The target is thiamine biosynthesis protein ThiS from a Thermoproteota archaeon.

Target sequence: MRRQVRVRLEGEEVSVDASMRISELMRELGYHPEAHVPVVNGSPAPERMYLSDGDDVRFVRITVHHPGV

Starting nanobody, numbered sequentially along the chain: QVQLVESGGGSVQAGGSLRLSCAASGSISSIRAMAWFRQAPGKGREGVAVISSGTNYADAVKGRFTISQDNAKNTLYLQMNSLKPEDTAMYYCAAGTLELLGGGVSNENLFNYWGQGTQVTVSS

Computed backbone of the complex, before any changes:
């Protein structure tokens, strides 16, 4: 049995394999790292970070803007 | 990859019942959560019921709707009793690869796979 951590992901409590990096979680959920920033406990996090019990995780879309004229 | 196909929608009078089905095929062994969502005309899509480690329901359907799965987990059901006109919507089956431990039913971002939907219309 793989060790699990309980995290809040996009407002929902989920069970995640403790060996999963945030980049792997992003990929599983269809979030591209070129278009989204992982935010853990309110702060941007590196993609290689492992998750810990109680982490609050969101993936925030990078918005492309045209500069004003 | 997972394909989901809904069926069982239709028109009924208020107070009636319907049973929705969702057939899952493909890599179904990876599924850890399944859900029903609905979208009424002019409204956003909302969660109705979720089954994963347990079940959760939207407040508006508690006591009237029952989510269930078959033993092979390749068919998801929604038994809809005491239907009301406000239940009129397109109903979508959804599946996810993460086990959900609780909370609300409204977070569509946790679901990787979606069906095309089946229409439910409840007349007065």
């Amino acid at each position: 049995m793989r060790r699990q951590v309980r995290v809040r992901l996009e407002g929902e409590e989920v069970s995640v394999d403790a060996s999963m990096r945030i980049s792997e979680l992003m990929r599983e959920l269809g979030y591209h790292p070129e278009a989204h920033v992982p935010v853990v406990n309110g702060s941007p996090a590196p993609e290689r970070m492992y998750l810990s019990d109680g982490d609050d995780v969101r993936f925030v879309r990078i918005t492309v803007h045209h500069p004003g004229v | 990859q997972v394909q989901l196909v809904e069926s069982g929608g239709g028109s009924v009078q208020a107070g009636g019942s319907l049973r929705l089905s969702c057939a899952a095929s493909g890599s179904i062994s990876s599924i850890r959560a399944m859900a029903w969502f609905r979208q009424a005309p002019g409204k956003g899509r909302e969660g109705v019921a979720v089954i994963s480690s347990g079940t959760n329901y939207a407040d508006a359907v508690k006591g009237r709707f029952t989510i269930s799965q078959d033993n092979a987990k390749n068919t998801l059901y929604l038994q809809m009793n005491s239907l009301k006109p406000e239940d009129t919507a397109m109903y979508y089956c959804a599946a996810g690869t993460l086990e959900l431990l609780g909370g609300g039913v409204s977070n569509e971002n946790l679901f990787n796979y979606w069906g095309q939907g089946t229409q439910v219309t409840v007349s007065s």

Every structure and binding outcome here is a computer prediction, not a measurement.

## Candidate 1

We begin with glycine in place of the binder's Asn107, in CDR3. The computed result is essentially unaltered binding. Asparagine hydrogen-bonds to the backbone of the target's Glu10, while glycine only grazes Glu12, so that bond looks dispensable. The starting design remains our reference.

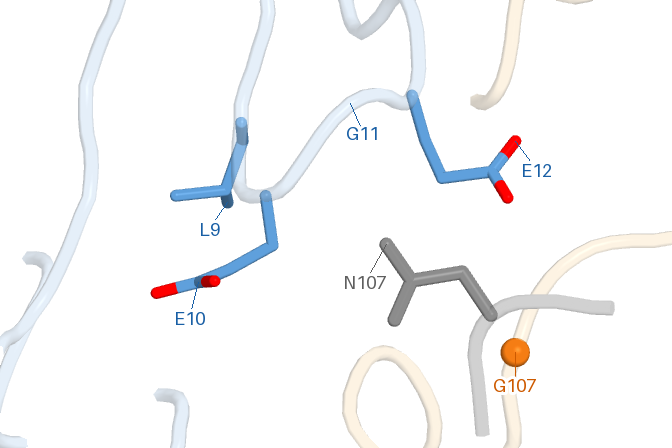
Glycine (orange) in place of Asn107 (gray), with the target's Leu9, Glu10, Gly11 and Glu12 (blue). Only one of the repeated predictions is pictured each time, with dashes for its possible hydrogen bonds; only those that persist from model to model count as bonds in the text.

## Candidate 2

With arginine in place of Gly103, the binder's predicted hold is about the same. Neither residue keeps contact with the target, so the added charge apparently finds no partner. The reference stands.

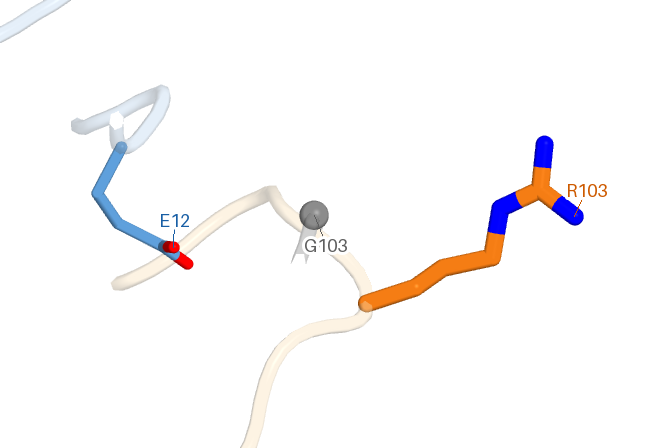
Arginine in place of Gly103, with the target's Glu12.

## Candidate 3

Take asparagine in place of Leu98, isoleucine in place of Leu101 and phenylalanine in place of Leu110. My verdict on the prediction: far worse. In the reference, Leu98 rests against the target's helix at Leu25 and Leu29, Leu101 lies along its strand at Glu13 to Ser15, and Leu110 meets its Leu9 and Glu12. The candidate has no reliable placement. Disturbing these hydrophobic supports together may be too much, and we discard it.

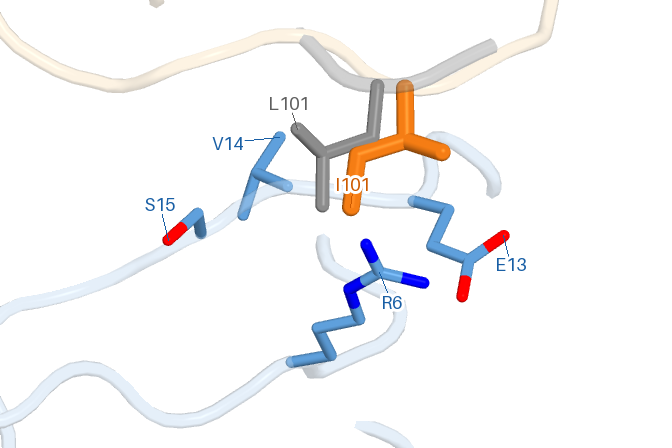
Isoleucine in place of Leu101, with the target's Arg6, Glu13, Val14 and Ser15.

## Candidate 4

The variant with histidine in place of Leu101, serine in place of Gly102 and arginine in place of Asn109 is modelled as a stronger binder. Histidine preserves the backbone pairing with the target's Glu13 and contact with Arg6 and Val14, adding a hydrogen bond to Ser15 that leucine's side chain cannot make. Arginine reaches the target's Tyr31, which asparagine only brushed, and hydrogen-bonds to it. Serine contributes little contact. Either new bond could help; all three mutations enter the reference.

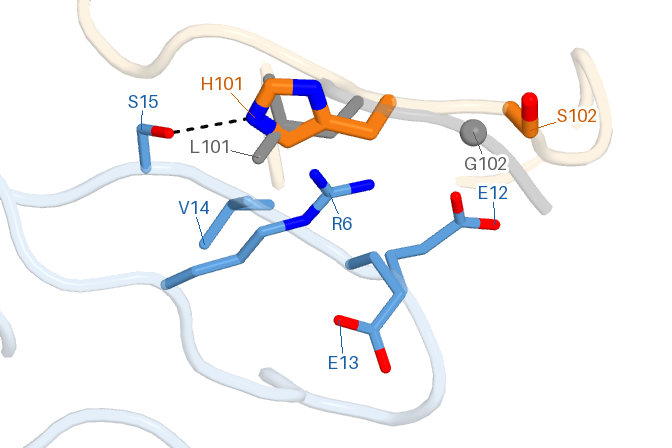
Histidine in place of Leu101 and serine in place of Gly102, with the target's Arg6 and Glu12 to Ser15.

## Candidate 5

For aspartate in place of Glu99, tyrosine in place of Gly104 and asparagine in place of Leu110, the predicted call is a large loss. Aspartate retains the backbone pairing with the target's Ser15, and tyrosine only skims the surface. Asn110 hydrogen-bonds to the target's Glu12 but gives up leucine's packing against Leu9 and Glu12, plausibly a poor trade. We keep the reference.

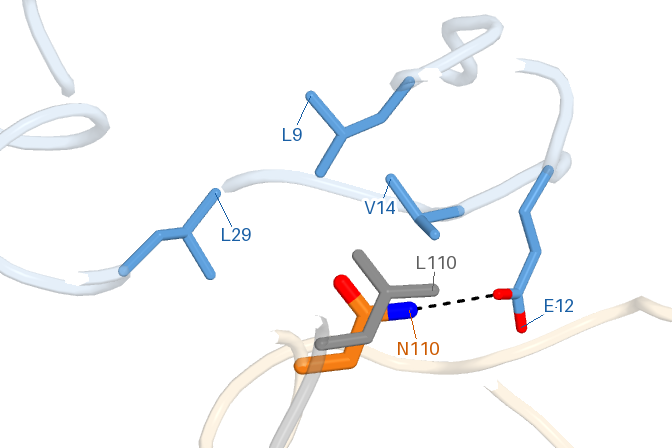
Asparagine in place of Leu110, with the target's Leu9, Glu12, Val14 and Leu29.

## Candidate 6

Computed for glutamine in place of Glu99, serine in place of His101 and aspartate in place of Ser102: much weaker binding. No trustworthy arrangement emerges, so I can only speculate. Serine would cover less of the target's strand than histidine, and aspartate could repel its Glu12. None is retained.

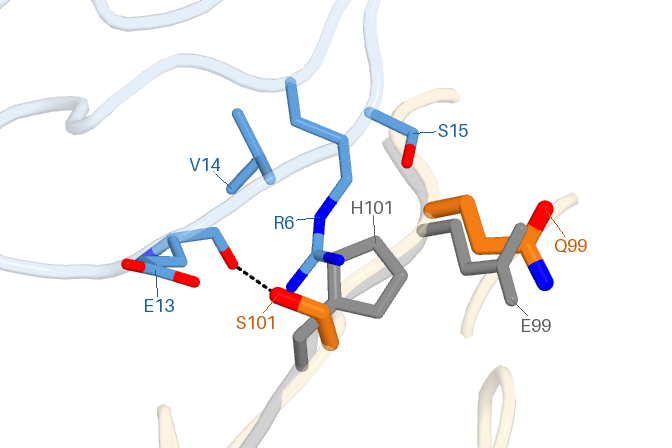
Serine in place of His101 and glutamine in place of Glu99, with the target's Arg6 and Glu13 to Ser15.

## Candidate 7

With tryptophan in place of Thr97, tyrosine in place of Ser102 and lysine in place of Gly103, the modelled hold loosens sharply. Tryptophan leans on the target's Met20 and Glu28, tyrosine meets Glu12, and lysine finds no partner. The extra packing may not repay the loss of threonine's hydrogen bond to Glu28. The reference stays.

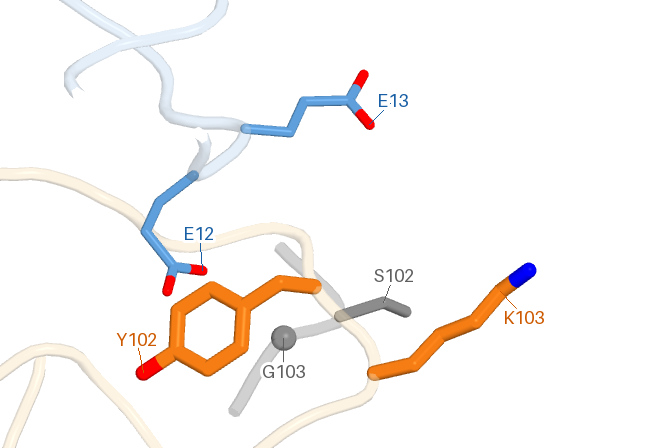
Tyrosine in place of Ser102 and lysine in place of Gly103, with the target's Glu12 and Glu13.

## Candidate 8

If I had to sum up the prediction for isoleucine in place of Leu100 in a word, it'd be better. Curiously, isoleucine makes less contact with the target's Val14. But the binder's Ser102 now pairs backbones with the target's Glu13, and its Leu110 reaches Val14. Isoleucine's branching favors extended backbones, which may help align the loop with the target's strand. This becomes the reference.

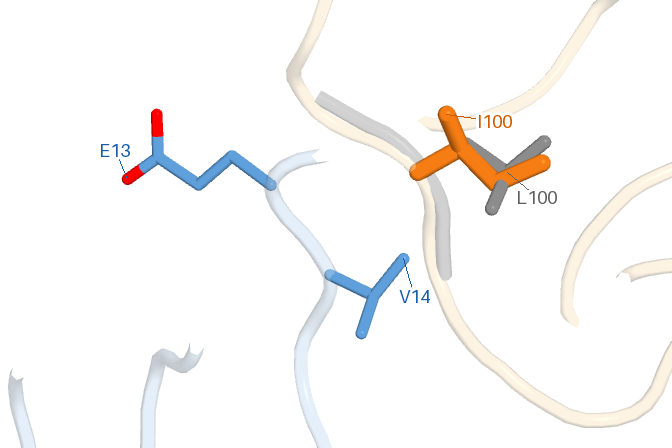
Isoleucine in place of Leu100, with the target's Glu13 and Val14.

## Candidate 9

The variant with serine in place of Thr97, glycine in place of His101 and arginine in place of Glu108 is modelled as a far weaker binder. Its position is too uncertain to read contacts from. Glu108 had no lasting contact and serine keeps threonine's hydroxyl, so I suspect the missing histidine, which lay against the target's Arg6, Glu13 and Val14. We set it aside.

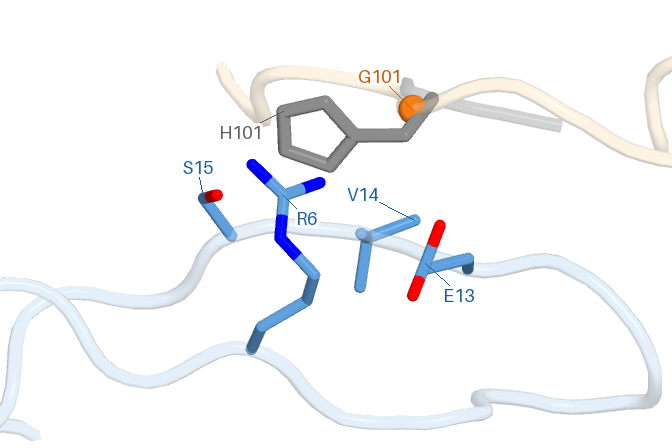
Glycine in place of His101, with the target's Arg6 and Glu13 to Ser15.

## Candidate 10

The computed call for threonine in place of Glu99, tyrosine in place of Leu110 and glutamine in place of Asn112 is a gain. Threonine keeps the backbone pairing with the target's Ser15. Tyrosine preserves leucine's contacts with the target's Leu9, Glu12 and Val14 while hydrogen-bonding to Glu12, combining bulk with polarity. The longer glutamine still bonds to the backbone of the target's Glu28 and now nestles against that residue too. The credit cannot be divided, and all three join the reference.

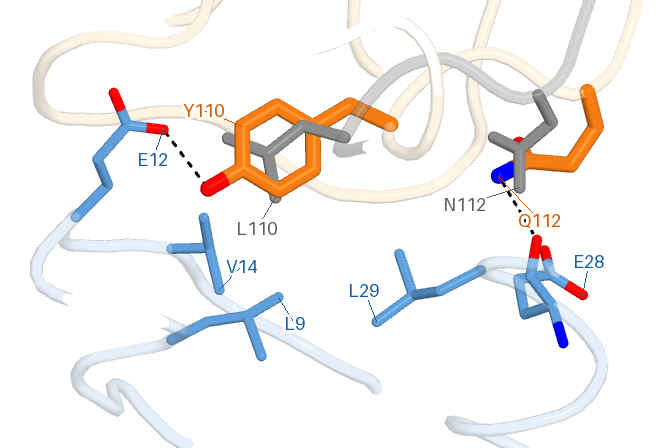
Tyrosine in place of Leu110 and glutamine in place of Asn112, with the target's Leu9, Glu12, Val14, Glu28 and Leu29.

## Candidate 11

Computed for phenylalanine in place of Arg32, in CDR1: roughly unaltered binding. Arginine had no stable contact; the ring brushes the target's Gln4, which also gains a hydrogen bond from the binder's Thr99. That is apparently too little, and the reference stands.

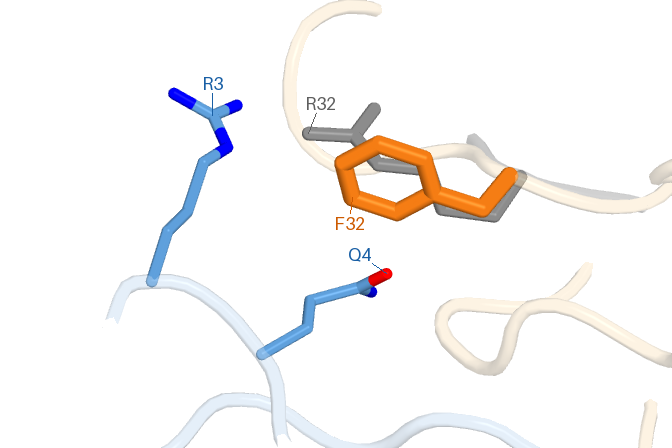
Phenylalanine in place of Arg32, with the target's Arg3 and Gln4.

## Candidate 12

With isoleucine in place of Thr97, phenylalanine in place of Leu98 and glutamate in place of Arg109, the predicted hold loosens. Phenylalanine spreads further across the target's helix, but isoleucine cannot hydrogen-bond to its Glu28. Glutamate also forfeits arginine's bonds to the backbone carbonyls of the target's Leu29 and Gly30. Those polar losses probably outweigh the packing, and we keep the reference.

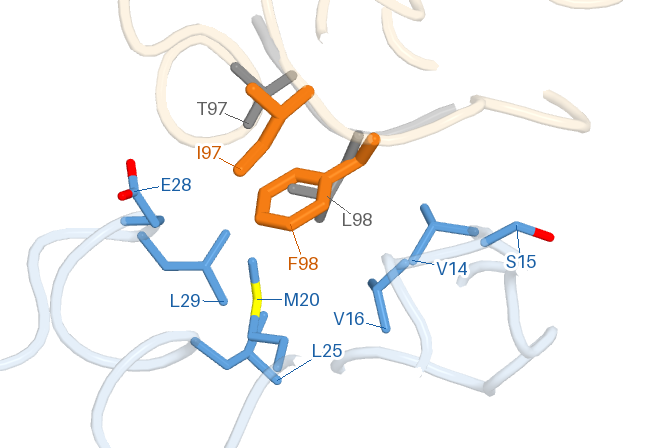
Phenylalanine in place of Leu98 and isoleucine in place of Thr97, with target residues including Met20, Leu25, Glu28 and Leu29.

## Candidate 13

Consider serine in place of Thr99, histidine in place of Ile100 and histidine in place of Asn107. In short, the prediction is far worse. His100 meets the target's Val14 and the backbone of His107 bonds to Glu12, but the binder's Ser102 loses the backbone pairing with Glu13 that arrived with isoleucine. Poorer strand alignment is a plausible cause. Nothing carries forward.

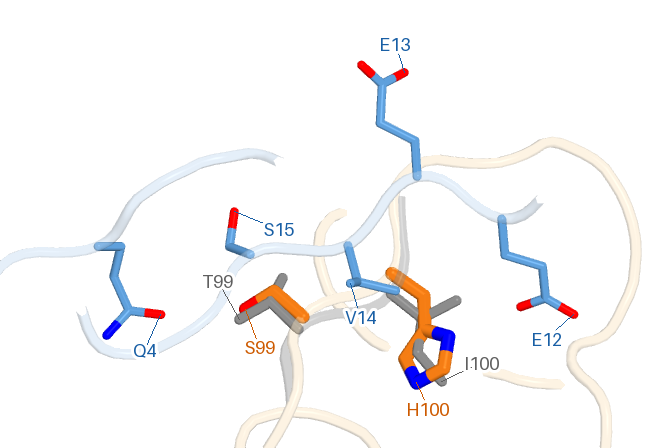
Serine in place of Thr99 and histidine in place of Ile100, with the target's Gln4 and Glu12 to Ser15.

## Candidate 14

The variant with threonine in place of the binder's Ile28 is seemingly no different in modelled binding. Neither side chain at this CDR1 position engages the target, and the reference is unchanged.

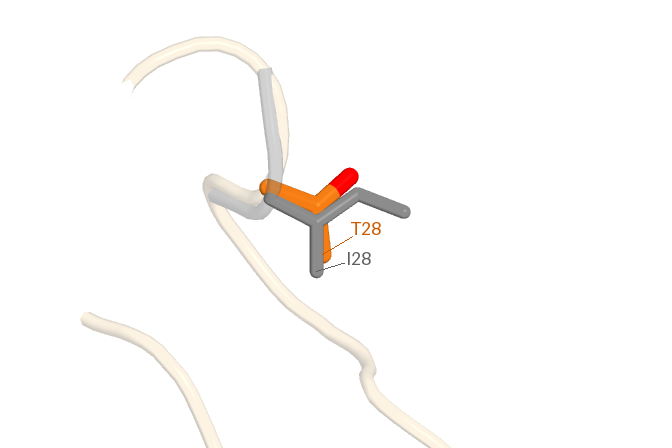
Threonine in place of Ile28, with no target residue near enough to draw.

## Candidate 15

For glycine in place of His101, leucine in place of Asn107 and leucine in place of Tyr110, the predicted call is a heavy loss. The binder shifts: position 101 pairs with the target's Ser15 instead of Glu13. Leu107 takes over contact with the target's Leu9 and Glu12, while Leu110 moves to Leu29. Histidine's side chain may help hold the strand in register. We reject this candidate.

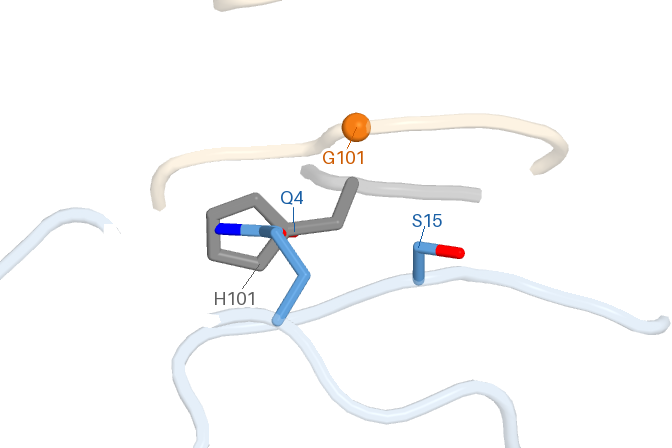
Glycine in place of His101, with the old binder overlaid on the new pose, beside the target's Gln4 and Ser15.

## Candidate 16

Computed for leucine in place of His101, leucine in place of Tyr110 and aspartate in place of Gln112: much weaker binding. The leucines give up hydrogen bonds to the target's Ser15 and Glu12, though both residues served in earlier references. Aspartate brings negative charge beside the target's Glu28, where glutamine made a hydrogen bond, so repulsion is a likely contributor. The reference stays.

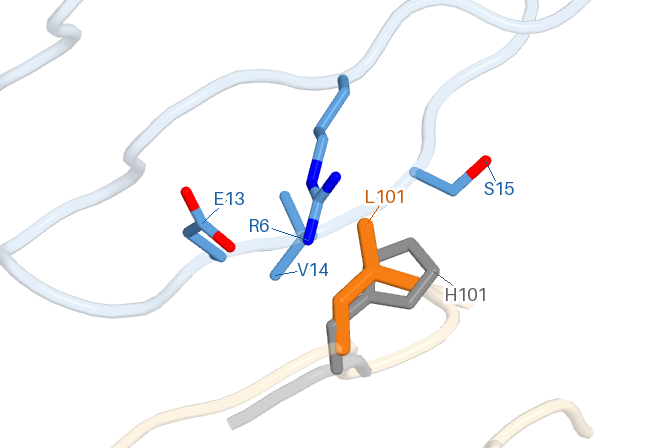
Leucine in place of His101, with the target's Arg6 and Glu13 to Ser15.

## Candidate 17

With phenylalanine in place of Arg32, valine in place of Gly104 and tyrosine in place of Phe111, the predicted hold tightens. Phe32 settles against the target's Gln4, and valine replaces glycine's backbone bond to Glu12 with side-chain contact. Position 111 still has no steady partner. Phenylalanine alone was neutral, so the gain seems to need at least one companion. All three enter the reference.

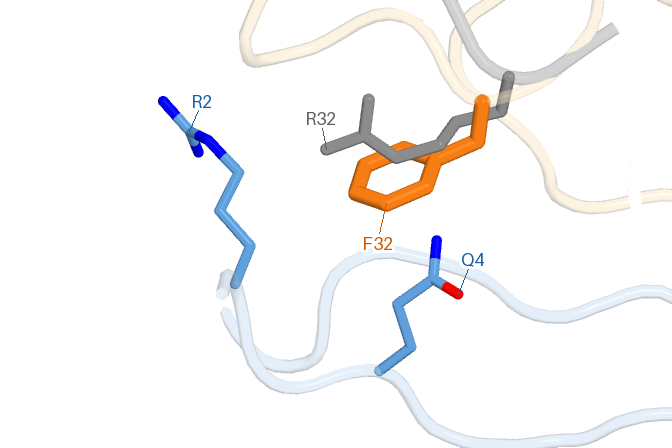
Phenylalanine in place of Arg32, with the target's Arg2 and Gln4.

## Candidate 18

Take asparagine in place of the binder's Ser30, glycine in place of Val104 and proline in place of Arg109. In a word, the prediction is worse. Position 30 had little contact to lose, but glycine surrenders valine's packing against the target's Glu12. Proline cannot supply arginine's hydrogen bonds to the target's Leu29 and Gly30, and loses contact with Tyr31. Either loss could matter, and we keep the reference.

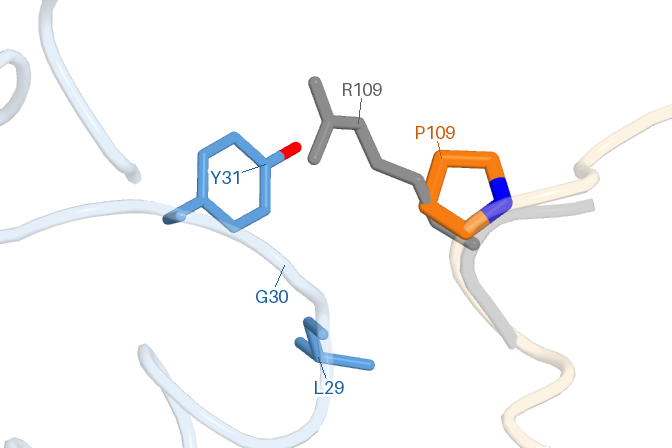
Proline in place of Arg109, with the target's Leu29, Gly30 and Tyr31.

## What the target wants

The best design is candidate 17, confidently modelled and predicted to bind far better than the start.

Its sequence: QVQLVESGGGSVQAGGSLRLSCAASGSISSIFAMAWFRQAPGKGREGVAVISSGTNYADAVKGRFTISQDNAKNTLYLQMNSLKPEDTAMYYCAAGTLTIHSGVVSNERYYQYWGQGTQVTVSS

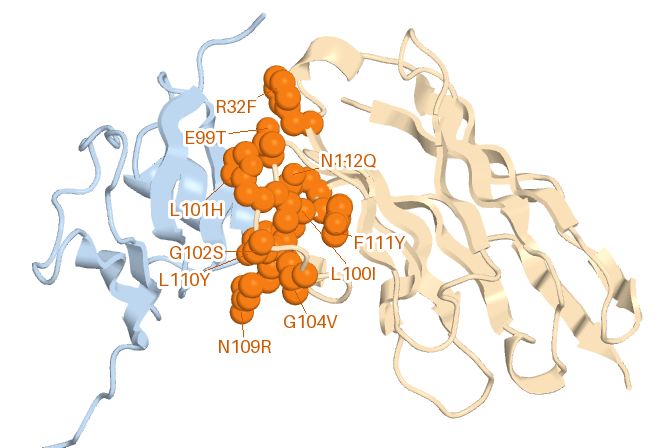
The final complex, with the target pale blue, the binder pale orange and side chains that differ from the start as orange spheres.

The predictions favor a CDR3 whose residues 99, 101 and 102 pair backbones with the target's strand at Ser15 and Glu13. They favor branched isoleucine at 100 and a substantial side chain at 101, with histidine offering both packing and a hydrogen bond. Leu98 supplies hydrophobic contact with the target's Val14, while Tyr110 covers it and hydrogen-bonds to Glu12. The binder's Val104 and Phe32 add peripheral packing.

Around the target's helix end, from Glu28 to Tyr31, they favor hydrogen-bond donors: threonine at 97, arginine at 109 and glutamine at 112.

They discourage tiny residues at 101, negative charge near the target's Glu28, and giving up those donors for more packing. Most of these preferences come from grouped mutations, so the individual assignments remain inferences.